# Reading a minibinder's interface with HmoA

The target is the bacterial heme-degrading monooxygenase HmoA: MSVMVIIKRVFRMDHTDDLIPLLKELRKRSEKQPGFISRVTYSKLNDPGECIVINEWETADDWINWMSRAEAKELQWKIDSLIGEKTTFEIYRPEDF

The starting design is an 86-residue minibinder: QSYYYNGAMELYYFTSGKFDEPQYPAIEKAIGEEGQEKLTEMAKLFVHDPEALKEFRPLLKELKNAKTEEEAVAVLNKMFEKFDKQ

Modelled complex:
Amino acid sequence: MSVMVIIKRVFRMDHTDDLIPLLKELRKRSEKQPGFISRVTYSKLNDPGECIVINEWETADDWINWMSRAEAKELQWKIDSLIGEKTTFEIYRPEDF
Amino acid sequence: QSYYYNGAMELYYFTSGKFDEPQYPAIEKAIGEEGQEKLTEMAKLFVHDPEALKEFRPLLKELKNAKTEEEAVAVLNKMFEKFDKQ
């Protein structure tokens, strides 16, 4: 069963020069992981320092396996350290409502 | 429900080290590759089994409240023993 992970980051715009390379590296590595389906990023319309990533995986286990890799933890630690706030993650499953 | 989020994310933040908790690399080394694999499998268990997550809640609270590497590793070993019985 596929899952959708909503990833949220809030950062100051003067961090973007240092932040974007880390985000690109994280994306590049995640795209190679078993079970990766898609990733798309949106900025809040009136607050570009607030972004969400809509990240889809074939299973929750595939996403957990990725998040548990040392390279993923290291990149995520650097990102949160740079922006001074924790990235938040929310996992959703398909529903039939 | 945010149930899947709470369990897995609590382990993720602990194992990734909060930036005001610099003991993460030492804890990772102390539990070794086998311990790190068990943490990953526990995160999967908590995502798939709400009753298991409920049973681990007291130990997760102990883990968050640990003040030293030794305390954290002791709680993790209790969690590993409980996990091995699942």

The site on HmoA spans helices, a strand and a loop. It combines nonpolar residues (W63, I64, M67, F89) with polar and charged ones (D61, N65, S68, K73, K86). All structures and binding changes here are computed, not measured. Each variant is made from, and compared with, the best design so far, called the reference.

## 1. S16W+K44N

Binder loop residue S16 grazes target W77. Binder K44, in helix 3, rests against target D61 and I64 and hydrogen-bonds to N65. Will HmoA be bound less tightly after S16W+K44N?

Prediction: Yes, far less tightly.

The variant has no reliable pose, so its contacts are unknown. Shortening the lysine or crowding the loop could be responsible. The starting design remains the reference.

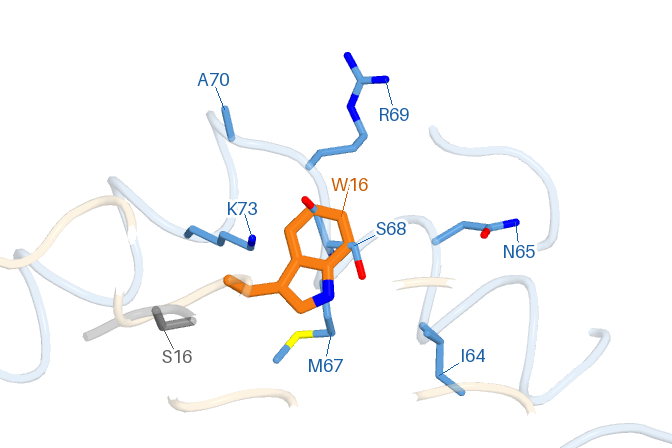
S16W, laid onto the earlier pose near target M67, S68 and K73, with the old side chain gray, the new one orange and target residues blue. In every panel, a dashed line is a polar contact in that particular model; the discussion ignores those that don't recur across predictions.

## 2. K18M+F19N+E28S

In the binder's loop, K18 touches target K86 and F19 brushes target D80 and S81. Binder E28, in helix 2, forms a salt bridge with target K73. Is K18M+F19N+E28S likely to gain or lose affinity?

Prediction: Likely neither; affinity probably holds.

None of the new residues keeps a steady contact. Binder Y13 gains a hydrogen bond to the backbone of target F89, while binder Y12 leaves target Q76. The salt bridge seems dispensable in this combination. The reference stays.

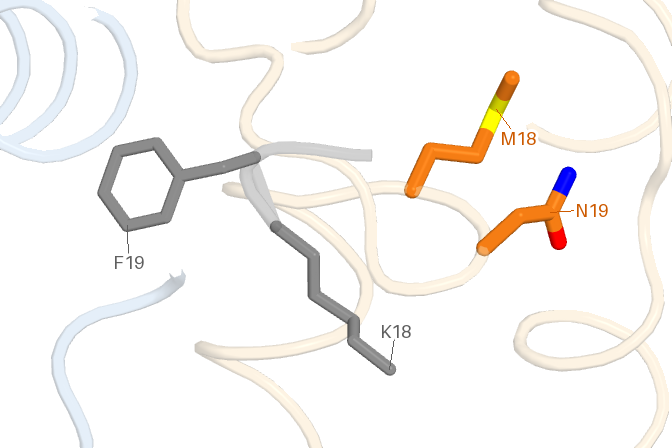
K18M and F19N, with the old binder laid onto the new pose and no target residue close enough to draw.

## 3. Y24W

Binder Y24, in helix 2, lies against target K73. How does Y24W rate as a modification?

Prediction: Neutral, most likely.

The larger ring finds no lasting partner, and the pose shifts. Binder Y12 loses target Q76, and binder Y13 loses target K86 and T87. The contacts do not explain why predicted binding holds. The mutation is not kept.

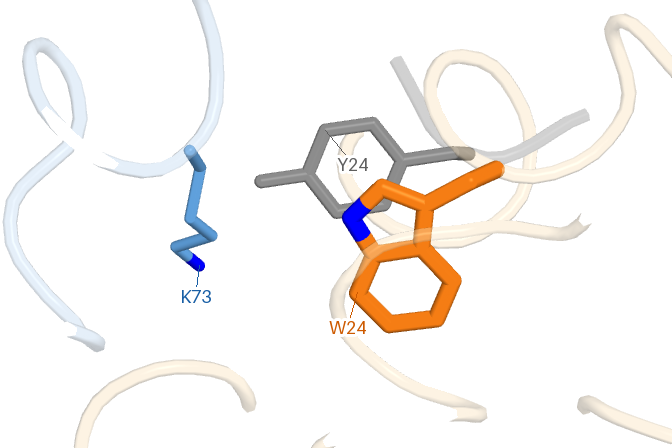
Y24W beside target K73.

## 4. Y12R

Binder Y12, in helix 1, packs against target M67, Q76 and F89. Does Y12R retain, exceed or fall short of the reference's binding?

Prediction: It retains it.

Arginine hydrogen-bonds to the backbone of target M67 and lies against target K73, bringing positive charges together. Binder Q36 gains a hydrogen bond to that lysine. The new bonds may offset the repulsion and lost aromatic packing. The reference is unchanged.

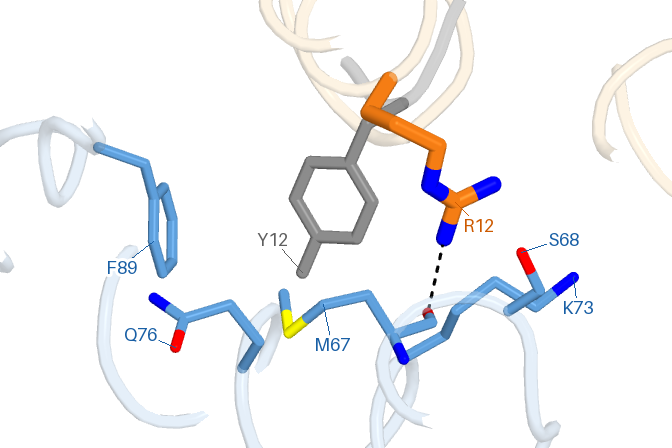
Y12R among target M67, S68, K73, Q76 and F89.

## 5. Y5V+Y13Q+G17D

In binder helix 1, Y5 skims target F89, while Y13 touches target K86 and hydrogen-bonds to the backbone of T87. Binder loop residue G17 just reaches target W77. What verdict would you give Y5V+Y13Q+G17D?

Prediction: Neutral; binding is flat.

The new V5 meets target I91, Q13 preserves the backbone bond, and D17 forms a salt bridge with target K86. Binder Y12 loses target Q76. Gains and losses may cancel, and nothing is carried forward.

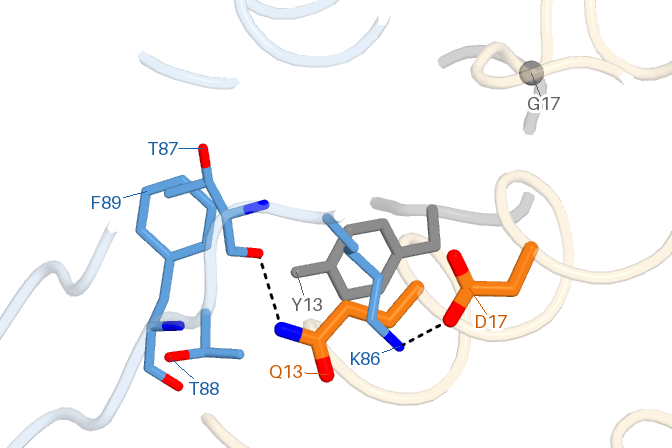
Y13Q and G17D alongside target K86, T87, T88 and F89.

## 6. Y12L

Binder Y12 still lies against target M67, Q76 and F89. Will HmoA be bound less tightly after Y12L?

Prediction: No, more tightly.

Leucine settles against target M67 and S68. The pose shifts, and binder Y13 gives up its bond to the backbone of target T87. A compact nonpolar side chain plausibly fits this target helix better than a broad ring or a long charged chain. Y12L enters the reference.

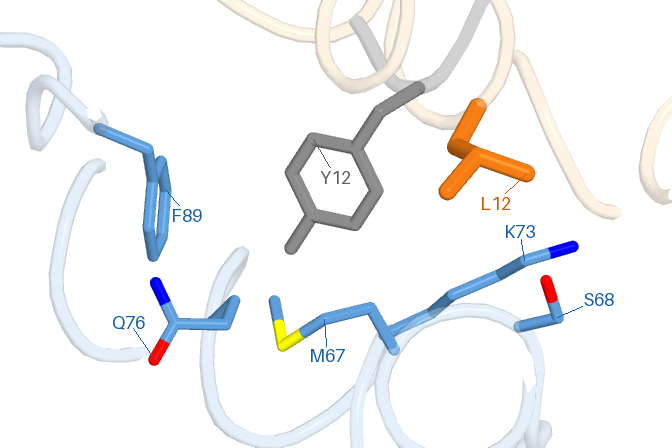
Y12L among target M67, S68, K73, Q76 and F89.

## 7. Y24I+E28K

Binder Y24 and E28 both engage target K73, through packing and a salt bridge respectively. Should Y24I+E28K gain or lose affinity?

Prediction: It is likely to lose affinity.

Isoleucine still touches target K73, but binder K28 has no stable partner. Binder Y13 gains a hydrogen bond to target D80 and contact with F89. Placing a positive charge near the target lysine is a plausible cause, though it is not tested alone. Both mutations are dropped.

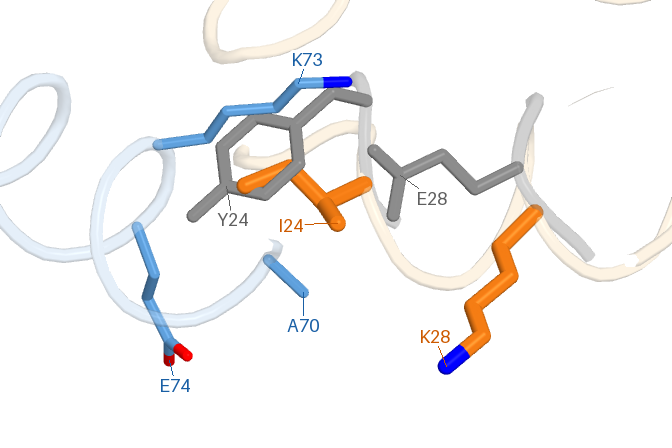
Y24I and E28K near target A70, K73 and E74, with the old binder laid onto the new pose.

## 8. A43I

Binder A43, in helix 3, lightly touches target I64. How would you rate A43I for binding?

Prediction: Harmful, most likely.

Isoleucine does pack against target I64, but the pose shifts and binder P22 loses target W77. Extra bulk here may push the binder out of register elsewhere. Alanine stays.

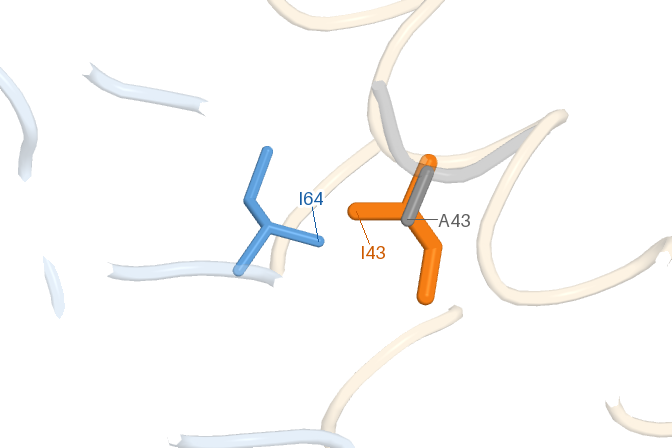
A43I next to target I64.

## 9. L12S+E28R

Binder L12 rests on target M67 and S68, and binder E28 pairs with target K73. Does L12S+E28R match, exceed or fall short of the reference?

Prediction: It falls far short.

In a shifted pose, serine holds no steady contact and arginine lies against target A70. Losing nonpolar packing while reversing a complementary charge probably explains the result, in unknown shares. The reference stands.

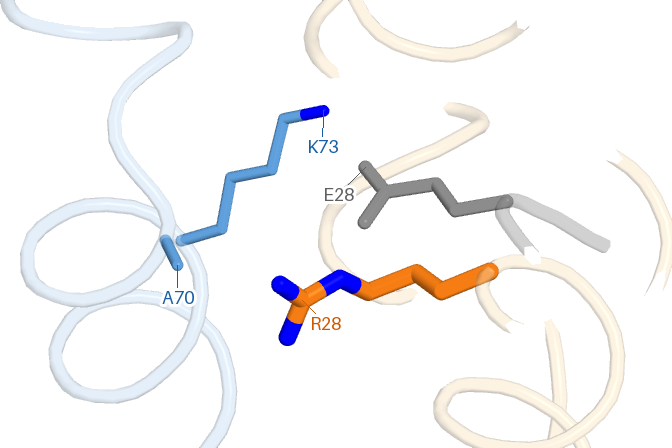
E28R with target A70 and K73.

## 10. F19L+L39Q

Binder loop residue F19 now grazes target W77, while binder L39, in helix 3, has no regular target contact. What is your verdict on F19L+L39Q?

Prediction: Favourable; binding goes up.

The new Q39 hydrogen-bonds to target K73, while L19 has no steady partner. As the pose shifts, binder Y5 reaches target I91, and binder Y13 packs against target M67 and bonds to its backbone. Binder P22 leaves target W77. An amide suits a neighbouring lysine, but either mutation could drive the gain. Both join the reference.

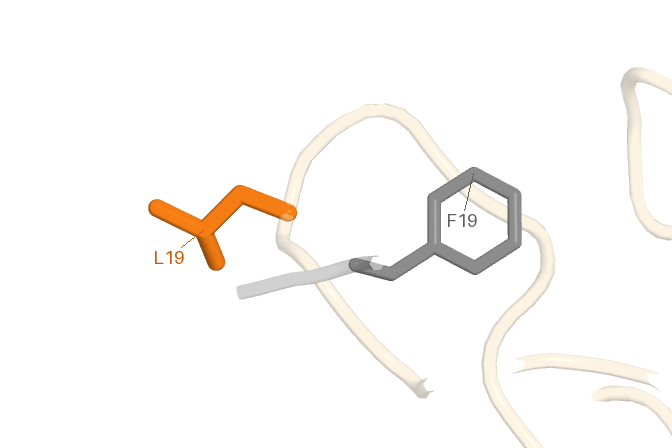
F19L, with the old binder laid onto the new pose and no target residue near enough to show.

## 11. R57K

Binder R57, in helix 4, makes no sustained contact with HmoA. Will R57K loosen binding?

Prediction: No, binding is about equally tight.

Lysine makes no sustained contact either. Keeping the same charge outside the interface presumably changes little. The reference keeps arginine.

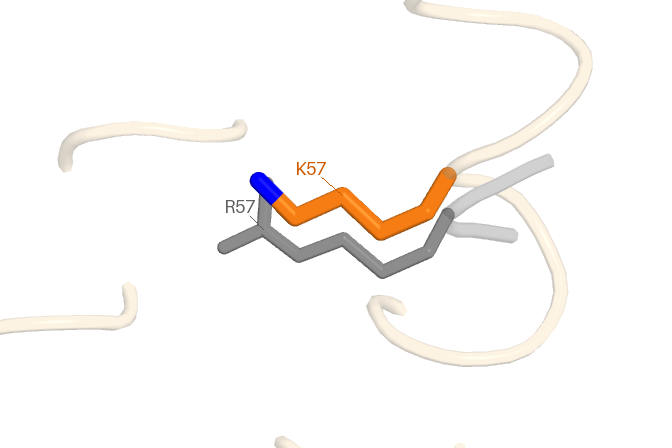
R57K, with no target residue within drawing range.

## 12. M9W+K44R

Binder M9, in helix 1, nestles against target W63 and F89. Binder K44 touches target D61 and I64 and hydrogen-bonds to N65. Would you expect M9W+K44R to gain or lose affinity?

Prediction: It is likely to lose a great deal.

Tryptophan keeps methionine's partners and adds target M67. Arginine keeps target I64 and N65 but loses D61. The pose shifts, bringing binder Y24 against target W77 and binder E28 against target K73. Despite the added contacts, either larger side chain may disturb the fit. Neither is kept.

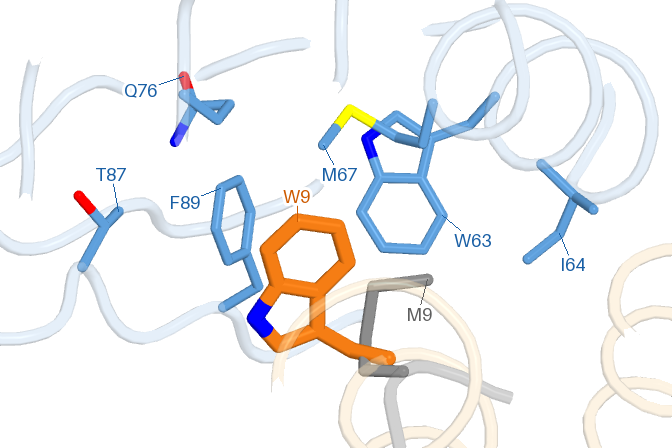
M9W among target W63, I64, M67 and F89.

## 13. S16G+M42L+H48N

Binder S16 brushes target W77 and K86. In binder helix 3, M42 has no steady target contact and H48 hydrogen-bonds to target D61. How does S16G+M42L+H48N rate?

Prediction: Beneficial, most likely.

Asparagine preserves the bond to target D61, while glycine and leucine make no lasting contact. Binder Y13 and E21 gain packing against target W77, although E21 also approaches the like charge of target D80. The benefit may be indirect, perhaps through a more adaptable loop, but no mutation is isolated. All three enter the reference.

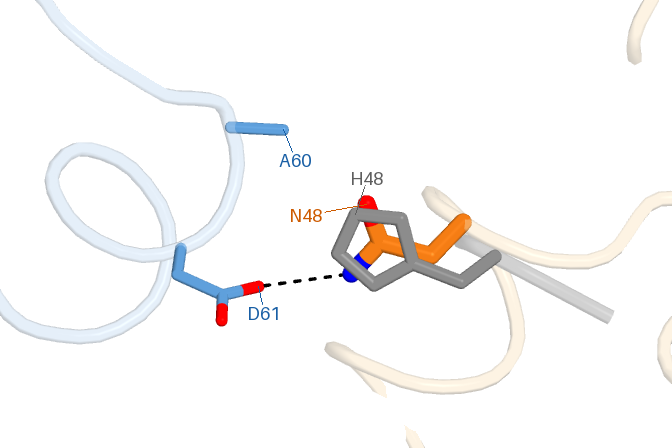
H48N beside target A60 and D61.

## 14. L12Q+F14Y+E21S

Binder L12 now sits against target I64, and binder loop residue F14 has no steady partner. Binder E21, in helix 2, touches target W77, D80 and S81 and forms a salt bridge with K86. Does L12Q+F14Y+E21S retain, exceed or fall short of the reference's binding?

Prediction: It falls short by a wide margin.

Glutamine only skims target M67, S68 and K73, serine grazes W77, and tyrosine stays unengaged. The pose shifts, and binder Y13 trades target M67 and K73 for K86, T87 and F89. The lost leucine packing and salt bridge are both plausible causes. The reference stays.

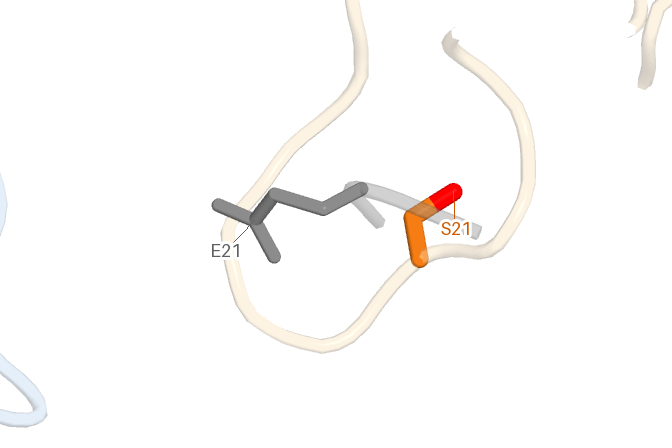
E21S, with the old binder laid onto the new pose and no target residue close enough to appear.

## 15. N6Y+Y13E+Q39D

Binder N6, in helix 1, just reaches target F89 and E90. Binder Y13 lies among target M67, K73, Q76 and W77 and bonds to the M67 backbone. Binder Q39 hydrogen-bonds to target K73. What verdict does N6Y+Y13E+Q39D deserve?

Prediction: Strongly unfavourable; binding goes far down.

The binder adopts a different pose, with none of the new residues in steady contact. Losing the buried tyrosine ring may matter, as may shortening binder residue 39. Neither new acid pairs with target K73. The mutations are discarded.

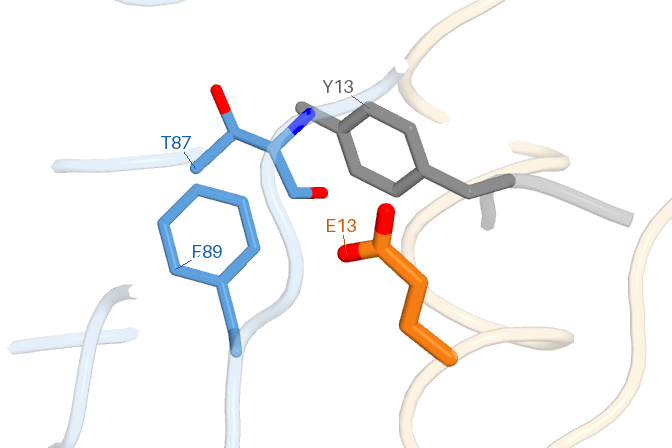
Y13E near target T87 and F89, with the old binder laid onto the new pose.

## 16. M9F

Binder M9 still touches target W63 and F89. Will HmoA be bound less tightly after M9F?

Prediction: Yes, less tightly.

Phenylalanine keeps target F89 but exchanges W63 for M67, and binder V47 loses target A60. Flexible methionine probably follows this aromatic surface better than a rigid ring does. Methionine stays.

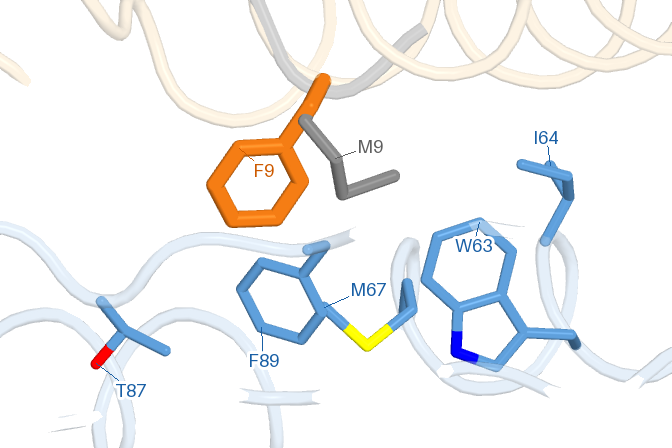
M9F among target W63, I64, M67 and F89.

## What HmoA wants from a binder

The best design overall is variant 13, which carries Y12L+S16G+F19L+L39Q+M42L+H48N. Its interface is modelled with confidence, and it is predicted to bind far better than the start.

Its sequence is: QSYYYNGAMELLYFTGGKLDEPQYPAIEKAIGEEGQEKQTELAKLFVNDPEALKEFRPLLKELKNAKTEEEAVAVLNKMFEKFDKQ

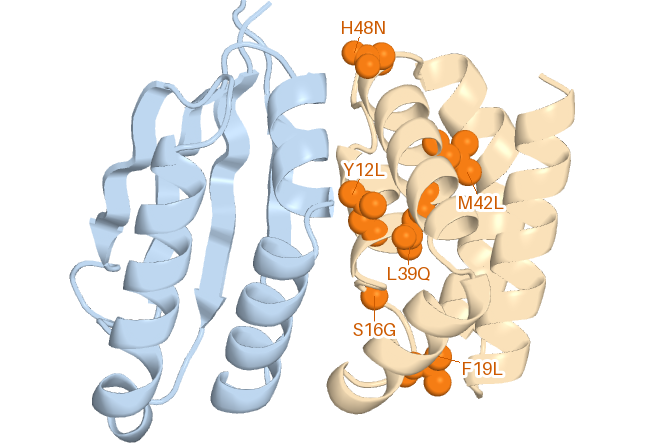
The final complex, with the target pale blue, the binder pale orange and side chains that differ from the start as orange spheres.

On binder helix 1, the predictions favor flexible, nonpolar M9 against target W63 and F89, and compact L12 against target I64. Binder Y13 supplies a ring among target M67, K73, Q76 and W77, plus a hydrogen bond to the target backbone, although an earlier pose tolerates glutamine there. Binder Y5 covers target I91.

On helix 2, binder E21, Y24, P25 and E28 gather around target W77, and the acids pair with target K86 and K73. On helix 3, the favored design places polar Q39, T40, K44 and N48 to hydrogen-bond with target K73, S68, N65 and D61 respectively. Small A43 and nonpolar V47 on the binder meet target I64.

The clearest changes to avoid are phenylalanine at binder position 9 and isoleucine at 43, each predicted to weaken binding alone. Combined mutations also caution against serine or glutamine at 12, acids at 13 and 39, tryptophan at 9 or 16, positive charge at 28, and replacing E21 or K44. Overall, the predictions favor well-fitted side chains and matched polar partners over added bulk.